Designing an antibody against a Rhizobium PAS domain protein

The target is a PAS domain-containing protein from Rhizobium, and the sequence shown may be just one domain of it. The site is largely helical, with some loop and strand residues.

Target sequence: MPDAAEAEIFTCSLADNALYADTAVARLFGLDPKETLLGMSPAAYLARVHAEDRANVAGLWMKAVADGLPYSGIYRVIGAAGAVRHVIAHGRCFRDRAGTPAHYAGIVYPWEGQFQLYAEEDVGRQPRLQ

The binder is an antibody Fv with heavy (VH) and light (VL) variable domains, numbered sequentially along each chain.

Starting design: VH: QVQLVQSGAEVKKPGSSVKVSCKASGGRFRNDEFSWVRQAPGQGLEWMGSILPYEGLTNYAQKFQGRVTITADESTSTAYMELSSLRSEDTAVYYCARVGILNLAHWGQGTLVTVSS VL: DIQMTQSPSSVSASVGDRVTITCRASQGVAFLLNWYQQKPGKAPKLLIYAASMLQSGVPSRFSGSGSGTDFTLTISSLQPEDFATYYCQQSLDYDTFGQGTKVEIK

Predicted structure:
Amino acid sequence: MPDAAEAEIFTCSLADNALYADTAVARLFGLDPKETLLGMSPAAYLARVHAEDRANVAGLWMKAVADGLPYSGIYRVIGAAGAVRHVIAHGRCFRDRAGTPAHYAGIVYPWEGQFQLYAEEDVGRQPRLQ
Amino acid sequence: QVQLVQSGAEVKKPGSSVKVSCKASGGRFRNDEFSWVRQAPGQGLEWMGSILPYEGLTNYAQKFQGRVTITADESTSTAYMELSSLRSEDTAVYYCARVGILNLAHWGQGTLVTVSS
Amino acid sequence: DIQMTQSPSSVSASVGDRVTITCRASQGVAFLLNWYQQKPGKAPKLLIYAASMLQSGVPSRFSGSGSGTDFTLTISSLQPEDFATYYCQQSLDYDTFGQGTKVEIK
């Protein structure tokens, strides 16, 4: 392939408050790949989540950090041109030997299910993240 | 380990402005979010605003909208909070804090600003 | 802005007592609720994040619970070093604090 397929991966160092994302993830979120490869605050990525989905995404992500269980979710992101897209994310938080949450790793890619999800209307009632 | 070192105490007259600095070390400044929180004598903690230096994205508490300006200088890894039109009730300790995973785990030492005539 | 209301405003307690502090948000904040301890002349210290996660180095007598709008900080057996003021803080939309709860020696 002229451009090697990226796995659409991200990692977050919780101690450093830095989330690293490959070029494919950066494009999905409408962020600068040069910055995402060097690490950005998770707040920068949450700002690219659709306002109606932010509270749910943030809450479920923190729950996954707290319990260490696998996370899977579908949510909307705003790309560079303002285009709204559904993505599906999978990830998990890893702990150090003291039991402290240390690293979160996952993948996120376009969700192309094409079915009408009745739950989409429910996300419009979530508090906005600013 | 992130460290936040704030500028020294200041005494100001009513109607003037104050600019408090917060120098960060041990992290990637551009990648961090910084909040400013004040505490008047005998009072609780009051969030003033925040900055994400990456895009200069600021958020201000409604109470301070129009009087507070939060800025960041990436070349010196320093965040600033400027409060204008000072009044006696602005006498407080002003803290900067690095926003962690949606929390304030790292705090500066605080800067006492006294507003008196 | 999301309003955070703590109860009680103060509590007088003895060493060994169980102390419970509640915090209510004016709208749902999911698990985005933190608890801080502050002693006079010191910066606040993070105790609990994500409603129930104990910060590293914090004694296990501290615990947090709740989600959405109603949250609780519990000190199971009060120690002399726990006399301080405690604040809740939501981080969903801006970062707003409760008014604080002072825990005093009786």

All structures and outcomes here are computed predictions; none is a laboratory measurement.

VL L32, in CDR-L1, rests against the target helix at A58 and M62. What does VL L32F do?

Result: Computed binding goes down sharply, and the starting design stays. The mutant cannot be placed reliably on the target. A rigid ring may be harder to accommodate beside this helix than leucine.

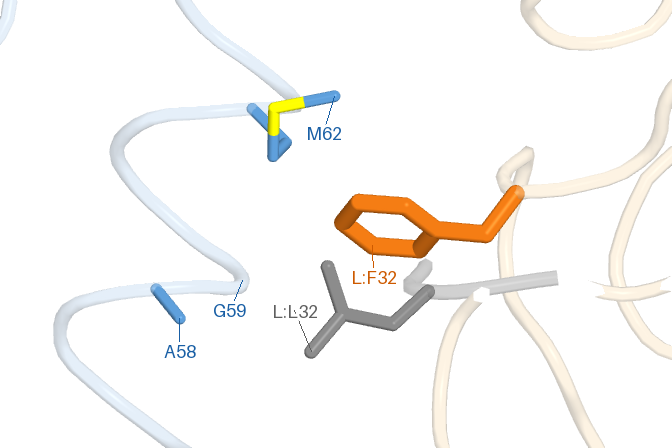
VL L32F, with the old side chain gray, the new one orange, and target A58, G59 and M62 blue. Here and below, any dashes link polar atoms that lie close in one sampled model; the discussion ignores those that don't recur across predictions.

In CDR-H1, VH N31 touches target G39 and M40, hydrogen-bonds to the G39 backbone, and pairs its own backbone with that of target S41. VH D32 has no lasting contact. How does VH N31S/D32L fare?

Result: This mutant is expected to be a weaker binder and is dropped. Its binding position is uncertain. The pair may disturb the loop, but neither substitution can be blamed individually.

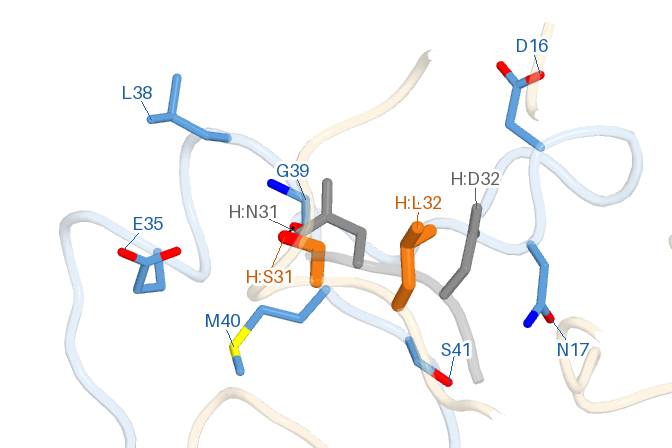
VH N31S/D32L near target E35, G39, M40 and S41.

VH G100, in CDR-H3, only grazes target N17. What follows from VH G100N?

Result: Computed binding goes up, making this the best design so far. VH N100 lies against target N17, while VH I101 stops packing there and VH R98 loses its hydrogen bond to the target D16 backbone. The added side chain may fill space and steady the loop.

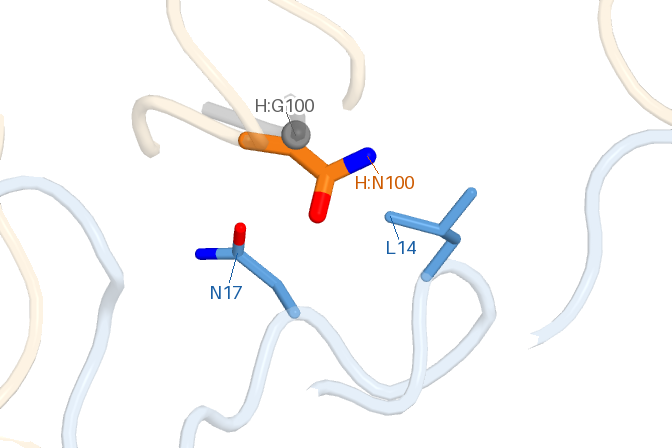
VH G100N beside target L14 and N17.

VH L52, in CDR-H2, sits against target A44. What happens with its isomer, in VH L52I?

Result: A much weaker binder is expected, so leucine stays. No dependable bound structure emerges. Isoleucine branches closer to the backbone, which may spoil the fit despite its similar hydrophobicity.

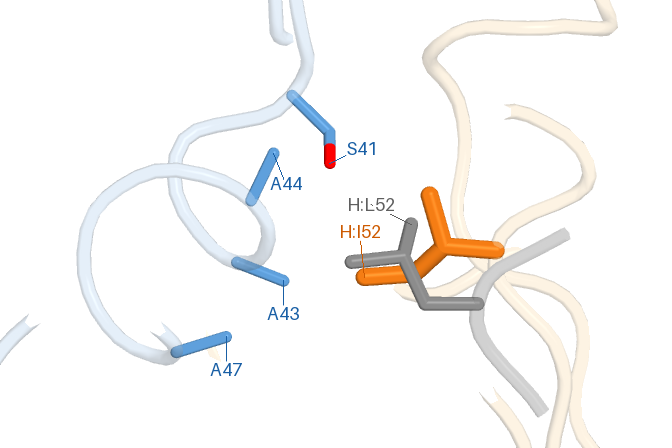
VH L52I with target S41, A43, A44 and A47.

VH Y54, also in CDR-H2, contacts target L31 and M40 and hydrogen-bonds to the backbone of target D32. What is the effect of VH Y54E?

Result: Computed binding goes down steeply, and tyrosine is kept. The mutant's contacts are uncertain, but a charged glutamate probably replaces a ring poorly against two nonpolar side chains.

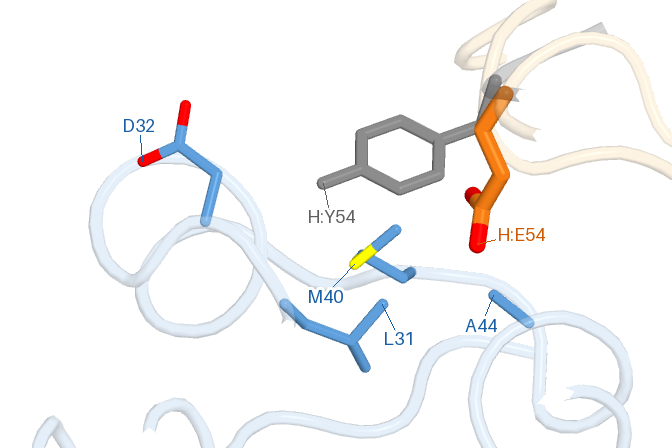
VH Y54E, laid onto the earlier design's pose, with target L31, D32, M40 and A44.

VH R28, in CDR-H1, brushes target L38 and G39. VH I101, in CDR-H3, nestles against target L14, W61 and M62, and its backbone hydrogen-bonds to target N17. How does VH R28F/I101L compare with the best design so far?

Result: It is expected to be a far weaker binder and is set aside, with no clear placement on the target. Leucine may fit the hydrophobic patch differently, or the lost arginine may matter; the two effects cannot be separated.

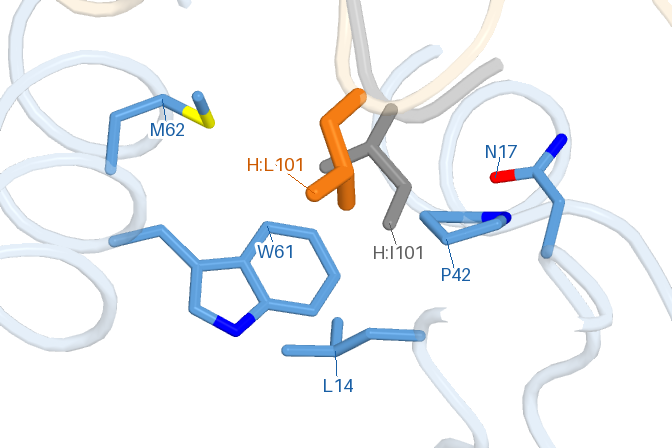
VH I101L among target L14, N17, P42, W61 and M62.

In CDR-L1, VL F31 touches target K63, while VL L32 now meets target A58, G59 and M62. What does VL F31S/L32F bring?

Result: Computed binding goes down a long way, and the pair is discarded. The bound arrangement is again unresolved. VL L32F is the likelier cause, since it also fares badly alone.

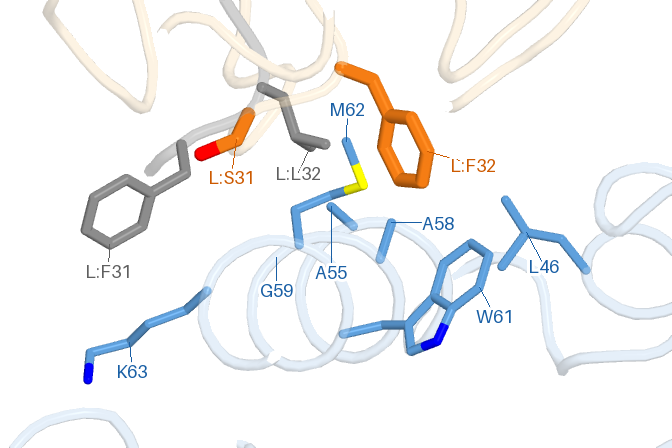
VL F31S/L32F near target A58, G59, M62 and K63.

VH L102, in CDR-H3, contacts target L46, and VL F31 still lies against target K63. What happens when VH L102F accompanies VL F31S?

Result: The mutant is expected to be a stronger binder, and both substitutions join VH G100N. VH F102 reaches target L46, W61 and M62, VH I101 gains packing against target N17 and P42, and VL S31 makes no consistent contact. Fuller coverage of the hydrophobic patch by the ring is a plausible reason, though neither substitution is tested alone.

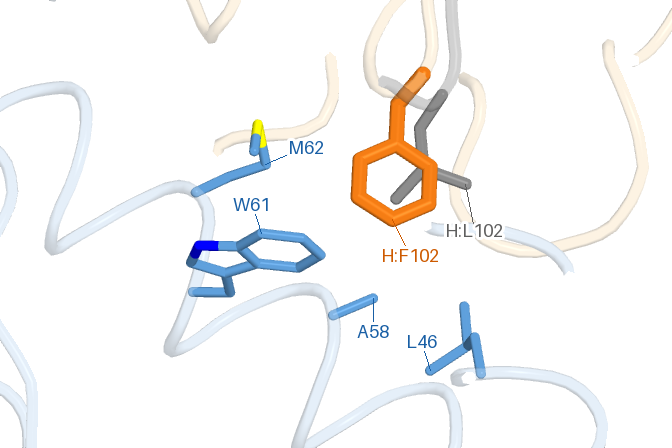
VH L102F with target L46, A58, W61 and M62.

VH R98, at the base of CDR-H3, now only skims target A15, D16 and N17. How does binding respond to VH R98Y?

Result: Computed binding goes up, and tyrosine is carried forward. It hydrogen-bonds to target N17, which may help, but other contacts shift too. VH E33, VH Y54 and VL L32 pick up target A43, L31 and G59, respectively. VH R30 loses its salt bridge to target E35, and VH I101 its packing against target N17.

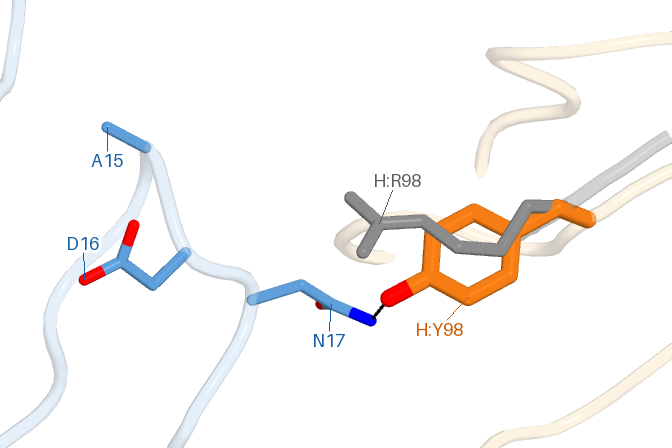
VH R98Y beside target A15, D16 and N17.

VH F102 now lies against target L46, A58, W61 and M62, and VL M53, in CDR-L2, touches target P101. What comes of VH F102H with VL M53A?

Result: Computed binding goes down markedly, so neither is kept. VH H102 retains target L46 and A58 but loses W61 and M62, while VL A53 meets target A66 instead of P101. The smaller, more polar ring probably suits the patch less well, although shortening the methionine may contribute.

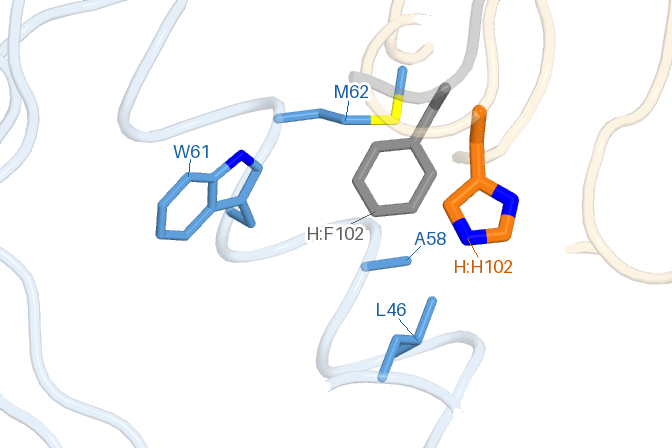
VH F102H with target L46, A58, W61 and M62.

VL L32 contacts target A58, G59 and M62, while framework residue VL Y49 lightly touches target T100 and P101. How does VL L32F/Y49A fare?

Result: A weaker binder is expected, and the best design so far stands. VL F32 keeps the same three partners, VL A49 has no stable contact, and the salt bridge from VH R30 to target E35 returns. These contacts do not readily explain the decline.

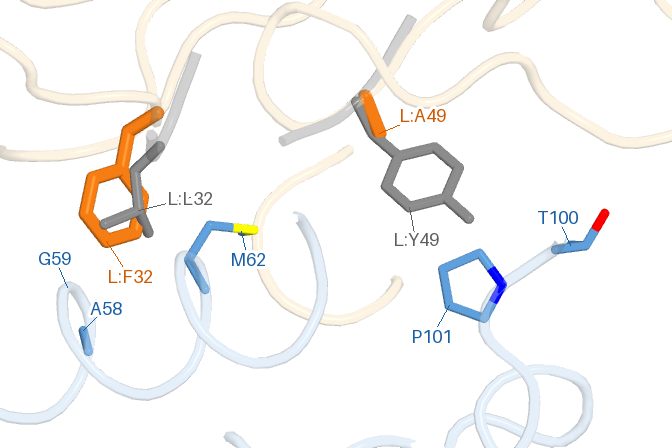
VL L32F/Y49A near target A58, G59, M62, T100 and P101.

VH F102Y adds a hydroxyl to the ring that meets target L46, A58, W61 and M62. What is the outcome?

Result: Computed binding goes down, so phenylalanine remains. Tyrosine loses target W61 while keeping the other three, and VH R30 regains its salt bridge to target E35. The hydroxyl may be awkward to house in these nonpolar surroundings.

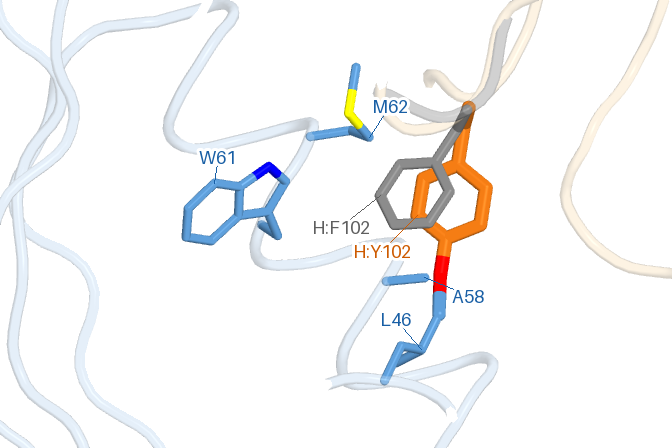
VH F102Y with target L46, A58, W61 and M62.

VL A30, in CDR-L1, touches target G59, and VL L92, in CDR-L3, touches target A55. What does VL A30T/L92V do?

Result: Computed binding is essentially unchanged, and the pair is not adopted. VL V92 still meets target A55, while VL T30 just grazes target A55 and G59. VH R30 recovers its salt bridge, and VH Y54 gains packing against target D32. These VL positions may be tolerant, or small effects may cancel.

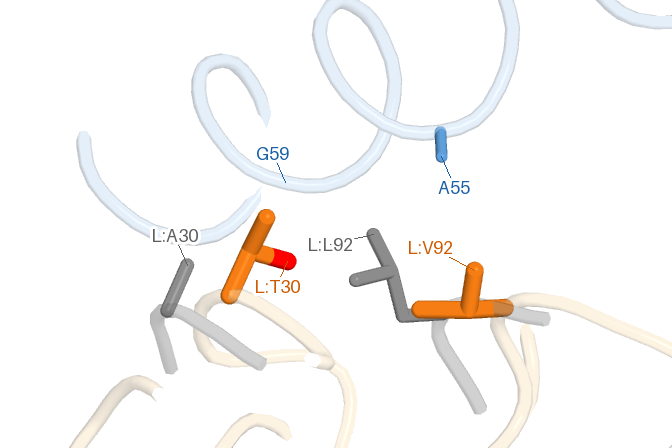
VL A30T/L92V beside target A55 and G59.

VH N31 now hydrogen-bonds to target E35, touches target M40 and pairs backbones with target S41. VH Y98 hydrogen-bonds to target N17. What follows from VH N31A/Y98R?

Result: The mutant is expected to be a stronger binder, and both substitutions are kept. VH A31 preserves the M40 and S41 contacts, while the restored VH R98 only brushes target D16 and N17. VH R28 leaves target D16, N17 and A18 to form a salt bridge with target E35, lie against L38 and hydrogen-bond to the G39 backbone. Alanine may free E35 for this arginine, but the credit cannot be divided between the substitutions.

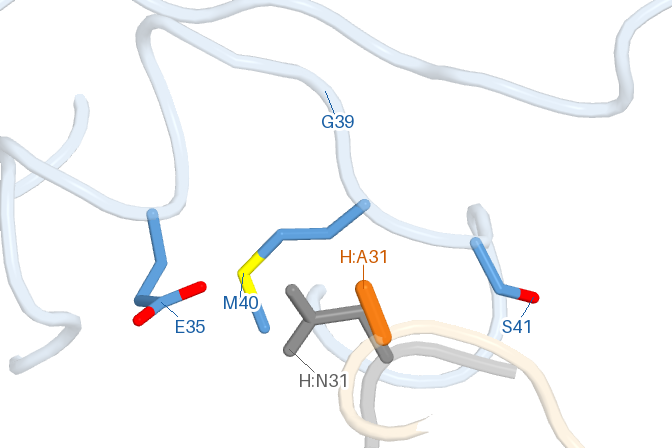
VH N31A near target E35, G39, M40 and S41.

This mutant is the best overall and is expected to be a much stronger binder than the start, from which it differs by VH N31A/G100N/L102F and VL F31S.

Final design: VH: QVQLVQSGAEVKKPGSSVKVSCKASGGRFRADEFSWVRQAPGQGLEWMGSILPYEGLTNYAQKFQGRVTITADESTSTAYMELSSLRSEDTAVYYCARVNIFNLAHWGQGTLVTVSS VL: DIQMTQSPSSVSASVGDRVTITCRASQGVASLLNWYQQKPGKAPKLLIYAASMLQSGVPSRFSGSGSGTDFTLTISSLQPEDFATYYCQQSLDYDTFGQGTKVEIK

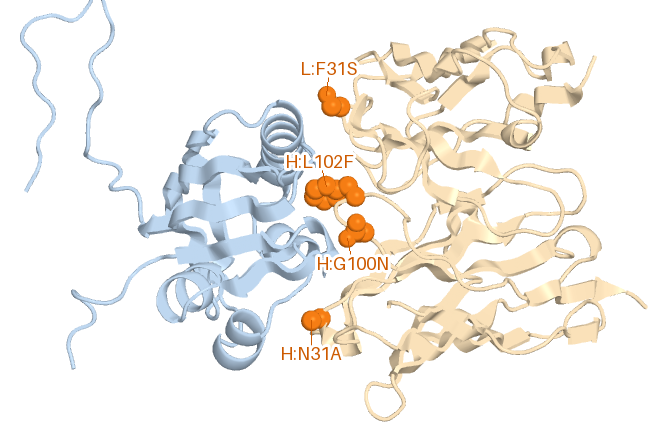
The final complex, with the target pale blue, the binder pale orange, and side chains that differ from the start as orange spheres.

The predictions favor a binder that covers target L14, L46, A58, W61 and M62 with well-fitted nonpolar side chains: isoleucine at VH 101, phenylalanine at VH 102 and leucine at VL 32. Next to this patch, target N17 takes asparagine at VH 100 and hydrogen bonds from the CDR-H3 backbone. Around target E35 and M40, the favored arrangement has tyrosine at VH 54, arginines at VH 28 and 30, and a small alanine at VH 31, with VH L52 against target A44.

The predictions argue against isoleucine at VH 52, glutamate at VH 54, phenylalanine at VL 32 and polar rings at VH 102. Shape appears to matter alongside chemistry, since even swapping one hydrophobic side chain for another can sharply lower computed binding.